# Design review: a nanobody against an Azospirillum tail chaperone-like protein

The binder covered a largely nonpolar surface on the phage tail assembly chaperone-like domain-containing protein from Azospirillum: an alanine-rich helical face and, beside it, loops bearing proline, valine and phenylalanine. Nothing was tested at the bench, and all structures and effects on binding were computed.

Target sequence: MRIKITGDWGSIKAEVARRLAETDRYMQPDFPLTEACRQALTAYRQALRDLNHTFTSPAEVVFPPQPTIEKVKA

Starting nanobody (VHH): ELQLVESGGGLVQAGGSLTVSCAASGFDIKYFAMGWSRQAPGKERELVAGINLVGKTKYADTVKGRFTISRDNAKNTLYLQMNSLKPEDTAMYYCARSVGGFSRPGPNTFWGQGTQVTVSG

This is the structural model for those sequences.
Amino acid sequence: MRIKITGDWGSIKAEVARRLAETDRYMQPDFPLTEACRQALTAYRQALRDLNHTFTSPAEVVFPPQPTIEKVKA
Amino acid sequence: ELQLVESGGGLVQAGGSLTVSCAASGFDIKYFAMGWSRQAPGKERELVAGINLVGKTKYADTVKGRFTISRDNAKNTLYLQMNSLKPEDTAMYYCARSVGGFSRPGPNTFWGQGTQVTVSG
Repeated sequence: MRIKITGDWGSIKAEVARRLAETDRYMQPDFPLTEACRQALTAYRQALRDLNHTFTSPAEVVFPPQPTIEKVKA
Repeated sequence: ELQLVESGGGLVQAGGSLTVSCAASGFDIKYFAMGWSRQAPGKERELVAGINLVGKTKYADTVKGRFTISRDNAKNTLYLQMNSLKPEDTAMYYCARSVGGFSRPGPNTFWGQGTQVTVSG
């Protein structure tokens, strides 16, 4: 099931902010992500920042898939 | 380790069709912008088609309406369906991964080895 946040750019922007905040802790330099996961999260967060340029209408917005967090073992 | 392996190229008659494939390993293609570029002898490599993380596609004007990019995330494979092929479509076709959105090939792009497509009149 795919859930779209529709309505207006304000609602889209709020959801983008929530998803960026949810992943902020994984972007800290000492968080032990695998390199593959770090690259995927970087791409994910950039796609979130670009949504209002990728889509011309808020009704058409589709959110990128959030990567599963993968940590290196200690 | 990261790999992109293209296949499916060959010789085809003008007006014919061909599908090229790109098998990815070492990363999941669903998290990245992916694309096809081509390079004919004596010419610069040019973007042919791209597909981003949210499924938006972009095509060069010279192939629009004839080529279709797609991906199968379960098989980790990118496709380019090429219809109504012309001799000027003859080129080495390269698969690419980009971290950013739609972009021309650049220094952060990861490339495959390429597959040759030759269209004869």

Residues are numbered sequentially along each chain, without an antibody scheme. In the starting binder, Y31 of CDR1 lay against target A40, P65 and P67, and its neighbour F32 covered target Q39, A40 and A43. From CDR2, L53, V54 and K56 spanned the helix and loops. In CDR3, R97 hydrogen-bonded to target Q39 and V99 rested on target A43. Each mutant was compared with the working design, meaning the best one up to that point.

## 1. V54M

Introducing V54M into the binder raised its predicted affinity for the target. The CDR2 valine had touched only loop residues, target F55, V62 and P64. Methionine gave up V62 but added target A47 and T54, so its long, flexible side chain probably helped by bridging helix and loops. M54 was carried forward.

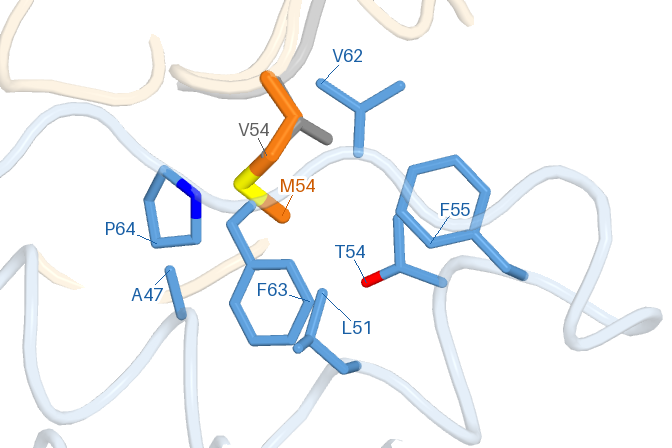
V54M is shown near target A47, F55 and P64, with the old side chain gray, the new one orange and target residues blue. The close-ups each come from a single predicted structure, whose polar contacts are dashed; the description keeps to bonds found in a majority of the models.

## 2. Y31S and M54L

The binder was altered by Y31S and M54L, and its modelled grip loosened greatly. Y31 had met target A40, P65 and P67, and M54 had met target A47, T54, F55 and P64, but the mutant could not be placed reliably. Losing an aromatic ring against prolines could have hurt, as could branching at binder position 54. The two effects were not separated.

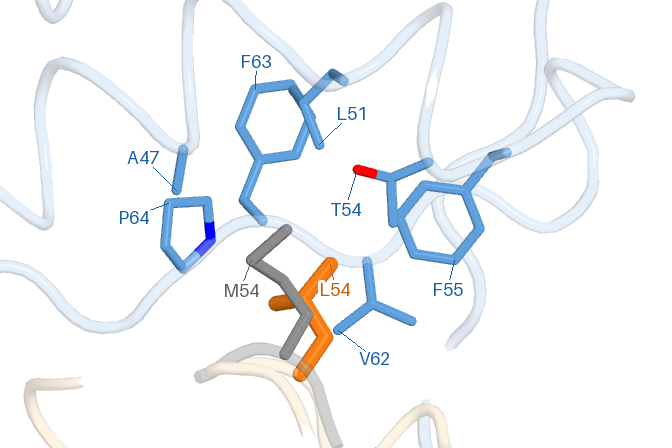
M54L is laid onto the earlier design's pose, among target A47, T54, F55 and P64.

## 3. V99L

In summary, V99L was a predicted improvement. In the working design this CDR3 valine sat on target T42 and A43, whereas leucine lay against target Q39. The extra carbon may have let it settle more comfortably along the nonpolar stem of that glutamine. L99 joined M54 in the working design.

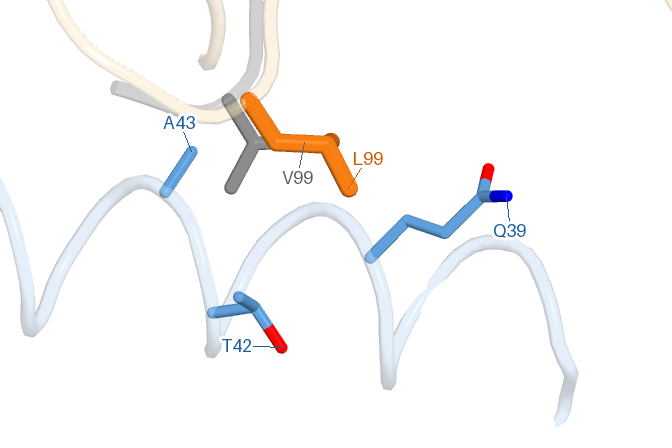
V99L is shown beside target Q39, T42 and A43.

## 4. L53E

Relative to the working design, L53E was predicted to be highly detrimental to binding. The CDR2 leucine had lain between target A47 and P64, and glutamate kept only A47. Neither target side chain could compensate a carboxylate for the water it would shed, which probably made the charge costly. Leucine stayed.

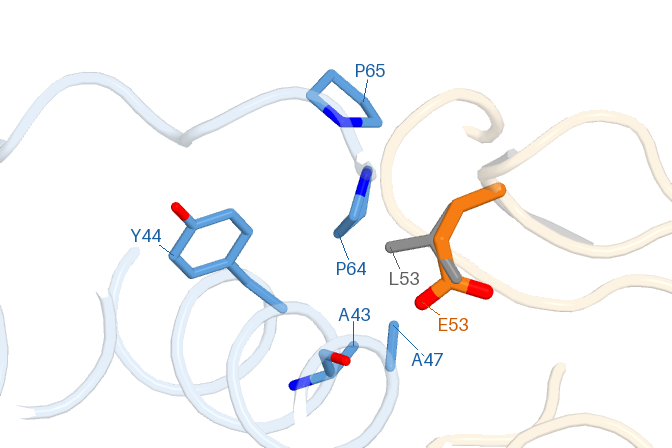
L53E is shown with target A43, A47 and P64.

## 5. M54V

With M54V, the binder's computed affinity fell below that of the working design. Valine returned to target F55, V62 and P64 and lost target A47 and T54. Binder K56 picked up a contact with target F55, but this did not make up the difference. The reversal supported the value of methionine's reach, now with L99 present.

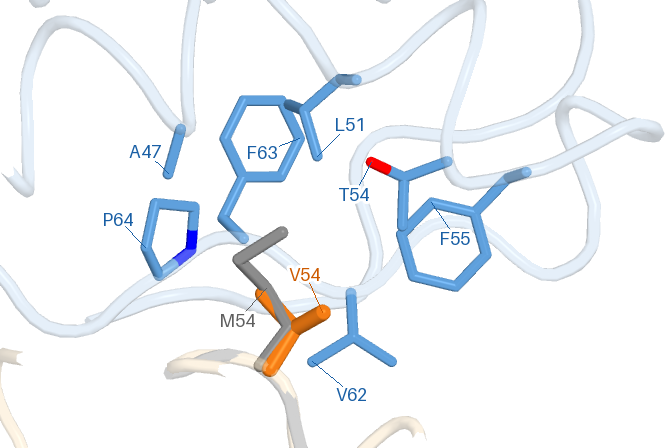
M54V is shown among target A47, F55, V62 and P64.

## 6. F32I and L99I

Introducing F32I and L99I sharply lowered the predicted affinity. The F32 ring had covered target Q39, A40 and A43, which isoleucine only grazed. Binder I99 kept target Q39 and added T42 and A43. The contacts pointed to the missing ring as the likelier cause, although this mutant isolated neither mutation. Both were dropped.

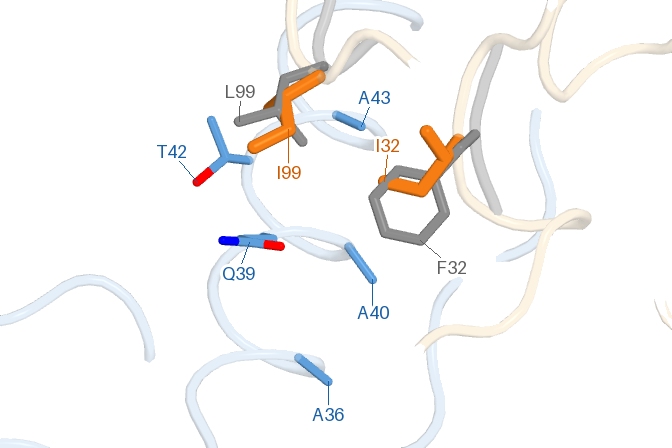
F32I and L99I are shown against target Q39, A40, T42 and A43.

## 7. L53V

The binder was altered by L53V, which left its predicted hold much looser. Valine kept target P64 but no longer reached target A47, and a new contact between binder K56 and target F55 did not compensate. Being nonpolar was apparently not enough at position 53, where length or shape also seemed to matter.

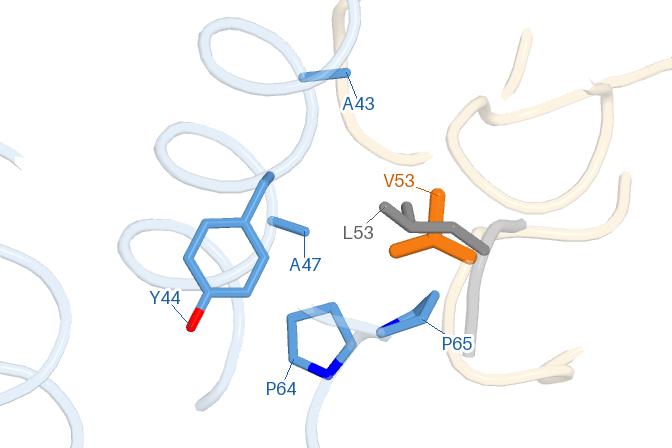
L53V is shown near target A43, A47 and P64.

## 8. K30D

K30D amounted to a large predicted setback. This CDR1 lysine had only brushed target P65, and the aspartate mutant had no dependable binding pose. So faint a contact did not explain the loss. Reversing the charge may have disturbed the loop or its electrostatic surroundings. K30 was retained.

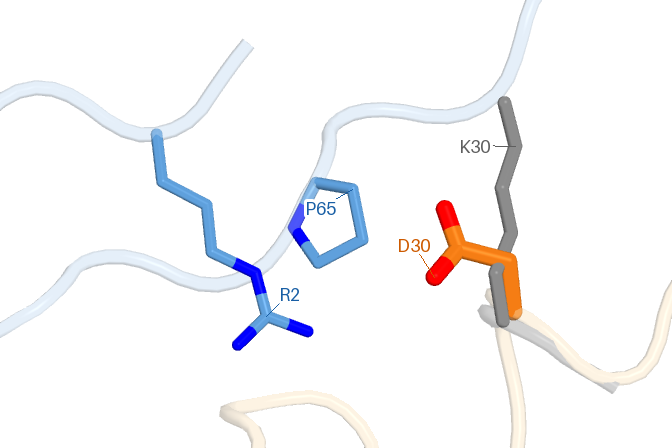
K30D is shown with target R2 and P65.

## 9. L53M

L53M was expected to be roughly neutral for binding. Methionine kept leucine's contacts with target A47 and P64 and added target A43 and P65. Nearby, binder M54 traded target T54 for V62, and binder K56 gained target F55. A longer uncharged side chain therefore seemed to fit, though touching more residues brought no clear benefit. The working design kept leucine.

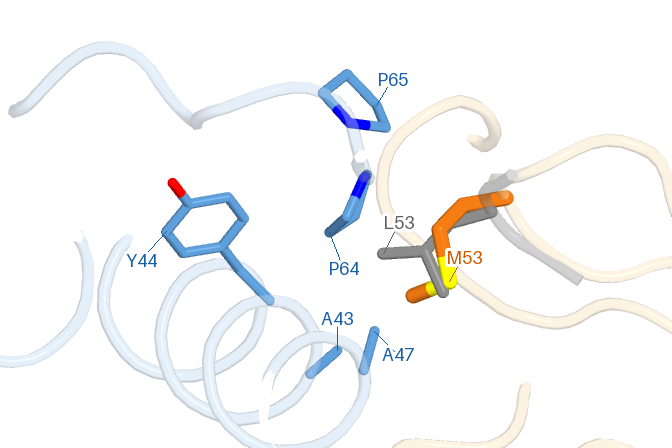
L53M is shown among target A43, A47, P64 and P65.

## 10. M54D

With M54D, the modelled affinity dropped far below that of the working design. Methionine had been nested among target A47, T54, F55 and P64, while the mutant yielded no trustworthy pose. Aspartate is short and charged, so it probably both underfilled this nonpolar hollow and resisted burial there.

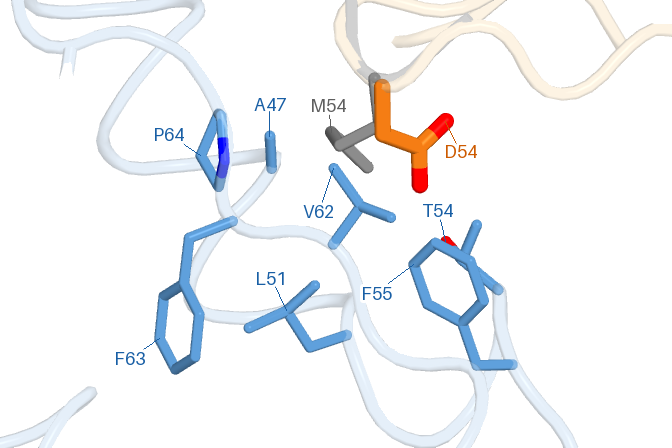
M54D is laid onto the earlier design's pose, near target A47, F55 and P64.

## 11. A33P and K56P

Introducing A33P and K56P raised the binder's predicted affinity. In CDR1, A33 had made no lasting contact, and proline only skimmed target A43. In CDR2, P56 lost lysine's hydrogen bond to the backbone of target T54 but lay against both T54 and F55. Binder L99 also gained target T42. Proline restricts the backbone and may have steadied either loop, but neither mutation could be credited alone. Both were carried forward.

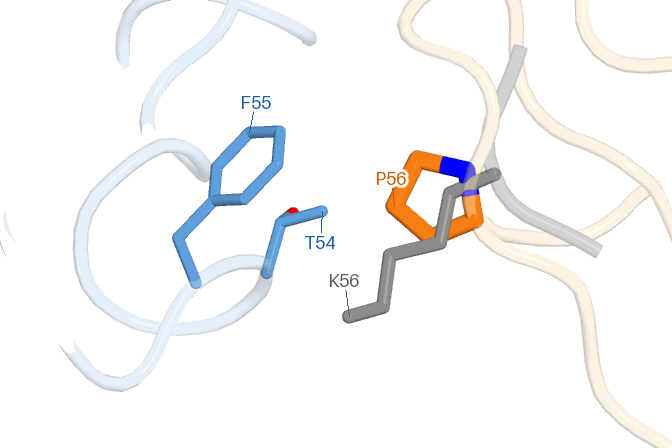
K56P is shown beside target T54 and F55.

## 12. R97H and G101A

The binder was altered in CDR3 by R97H and G101A, and its computed grip weakened severely. Arginine's hydrogen bond to target Q39 gave way to a glancing touch from histidine, and A101 lost glycine's faint contact with target D50. The binder shifted, and its L99 left target Q39 and T42. Histidine may have been too short for the bond, or the loop may have needed glycine's flexibility.

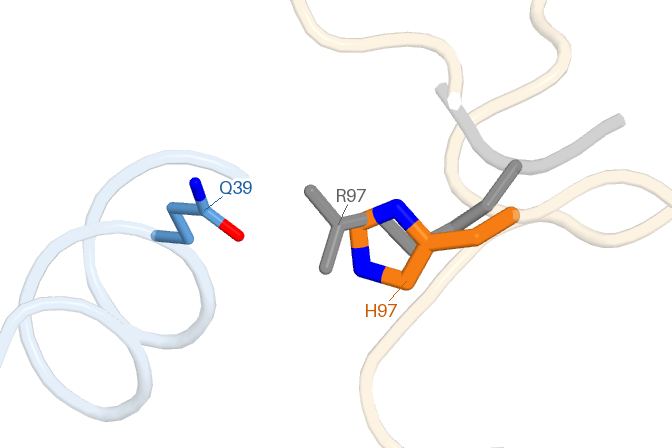
R97H is shown with target Q39.

## 13. L53V and L99D

Taken together, L53V and L99D were a major predicted setback. Where L53 had rested on target A47 and P64, valine only grazed those residues and P65. D99 made no stable contact in place of leucine's with target Q39 and T42. Valine had already fared badly alone, so the aspartate's share of the loss remained unknown.

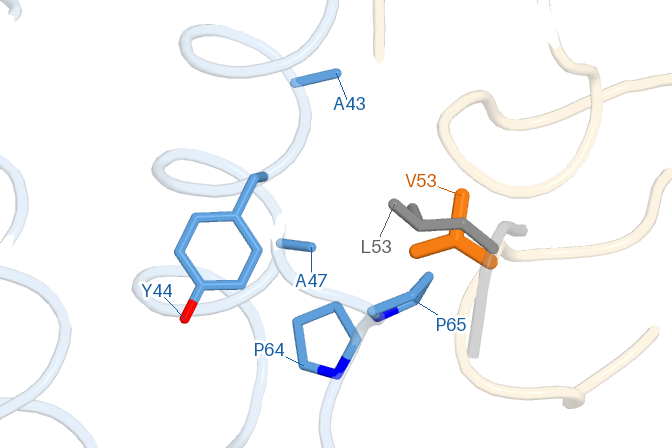
L53V is shown with target A47, P64 and P65.

## 14. M54W and R97Q

M54W with R97Q was predicted to be strongly detrimental to binding. Tryptophan kept target A47, L51, F55 and P64, lost T54, and added V62, F63 and P65, with a hydrogen bond to the V62 backbone. Binder Q97, however, lost arginine's bond to target Q39. The binder also moved, pulling its Y31 off target P65 and its F32 off target A40 and A43. The bulky ring, the missing arginine or both may have displaced CDR1, outweighing the local gains.

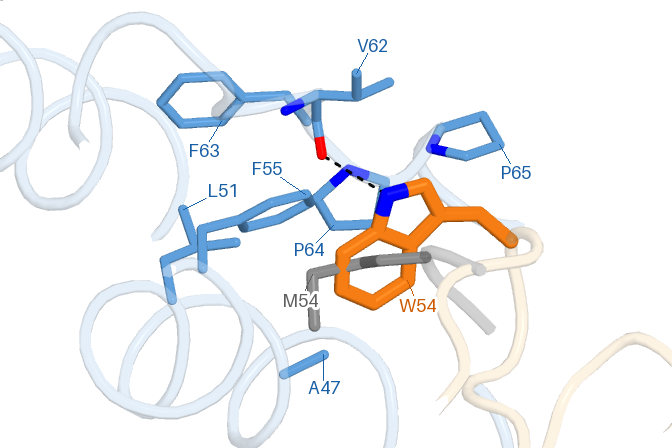
M54W is shown among target A47, L51, F55, V62 and P64.

## 15. L53Q and P56Q

With L53Q and P56Q, the computed affinity rose above that of the working design. Q53 exchanged leucine's contacts with target A47 and P64 for a hydrogen bond to the backbone of target A43. Q56 bonded to the backbone of target T54 while staying against F55. Binder M54 moved from target T54 to V62, and binder L99 lost target T42.

Unlike glutamate, glutamine is neutral and can donate a hydrogen bond to a backbone carbonyl, which may explain their different fates at position 53. The two mutations entered the working design together, their separate shares unresolved.

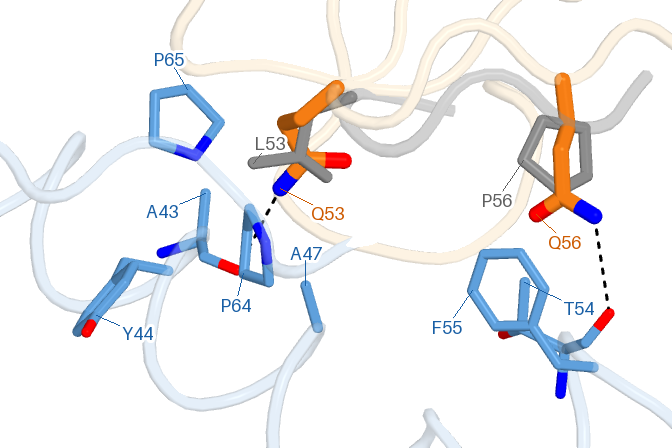
L53Q and P56Q are shown with target A43, A47, T54 and F55.

## 16. Q56K

Introducing Q56K left the predicted affinity about the same. Lysine lay against target T54 and F55 without glutamine's backbone hydrogen bond, so that bond appeared dispensable. Because lysine was the starting residue, the result also suggested that the combined gain from mutants 11 and 15 owed more to binder position 33, 53 or both. Q56 stayed.

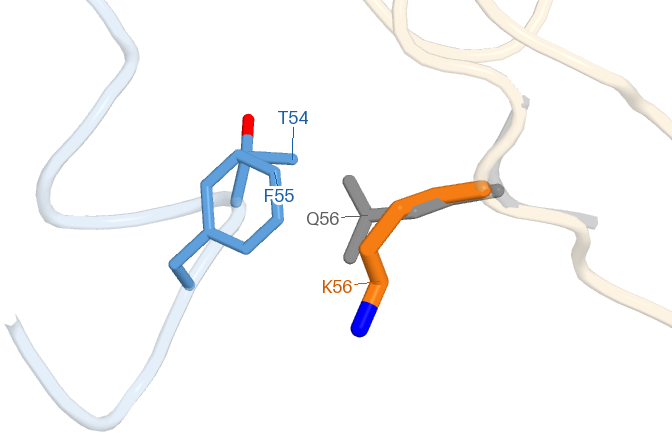
Q56K is shown next to target T54 and F55.

## 17. M54I

The binder was altered by M54I, and its expected hold became far weaker. Methionine had contacted target A47, F55, V62 and P64, but the mutant's placement was uncertain. Isoleucine is similar in size yet branches next to the backbone, as valine does, and both ranked below methionine. The site probably favored an unbranched chain that could bend into it.

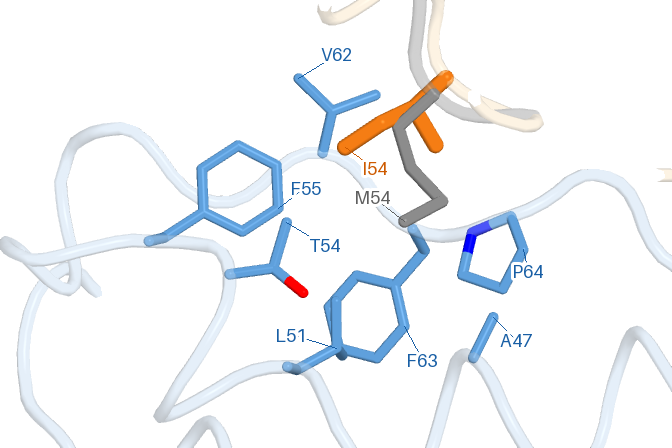
M54I is laid onto the earlier design's pose, among target A47, F55, V62 and P64.

## 18. F32S

The predicted result for F32S was a large setback. Phenylalanine had covered target Q39, A40 and A43, and with serine no reliable pose emerged. This single mutation supported the reading of mutant 6: the small alanines of the target helix probably left a flat patch best covered by a broad ring. F32 was kept.

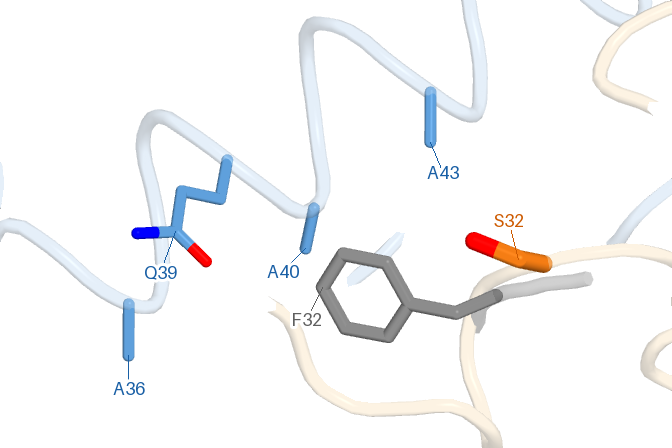
F32S is shown against target A36, Q39, A40 and A43.

## The best design

Mutant 15 was the best overall. It differed from the start by A33P, L53Q, V54M, K56Q and V99L, ranked far above it in predicted binding, and had a confidently modelled interface.

Final sequence: ELQLVESGGGLVQAGGSLTVSCAASGFDIKYFPMGWSRQAPGKERELVAGINQMGQTKYADTVKGRFTISRDNAKNTLYLQMNSLKPEDTAMYYCARSLGGFSRPGPNTFWGQGTQVTVSG

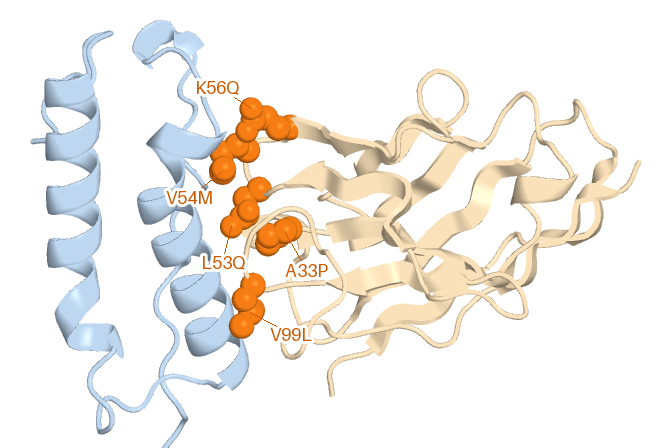
The whole final complex is shown with the target pale blue, the binder pale orange and the side chains that differ from the start as orange spheres.

## What this target wants from a binder

The predictions favored an interface carried by binder positions 31, 32, 53, 54, 56 and 97. In CDR1 they favored aromatic rings, with F32 on the target helix and Y31 against the target prolines. In CDR3 they favored keeping R97 for its hydrogen bond to target Q39. The evidence was firmest for F32, since Y31 and R97 were changed only in pairs.

In CDR2, position 54 did best with flexible, nonpolar methionine between target A47, F55 and P64. Position 53 suited an uncharged side chain with enough reach: leucine, methionine or, in the best design, glutamine bonded to the target backbone. Position 56 was more tolerant, with glutamine and lysine about equal. Around this core, leucine was preferred to valine at binder position 99, while P33 was supported only as part of a pair.

The predictions argued against acidic residues at binder positions 30, 53 and 54, valine at 53, valine or isoleucine at 54, and removal of the ring at 32. Aspartate at 99 and leucine or tryptophan at 54 remained suspect, having appeared only in double mutants that fared poorly. Extra contacts alone were a poor guide to predicted binding, especially when the rest of the binder shifted.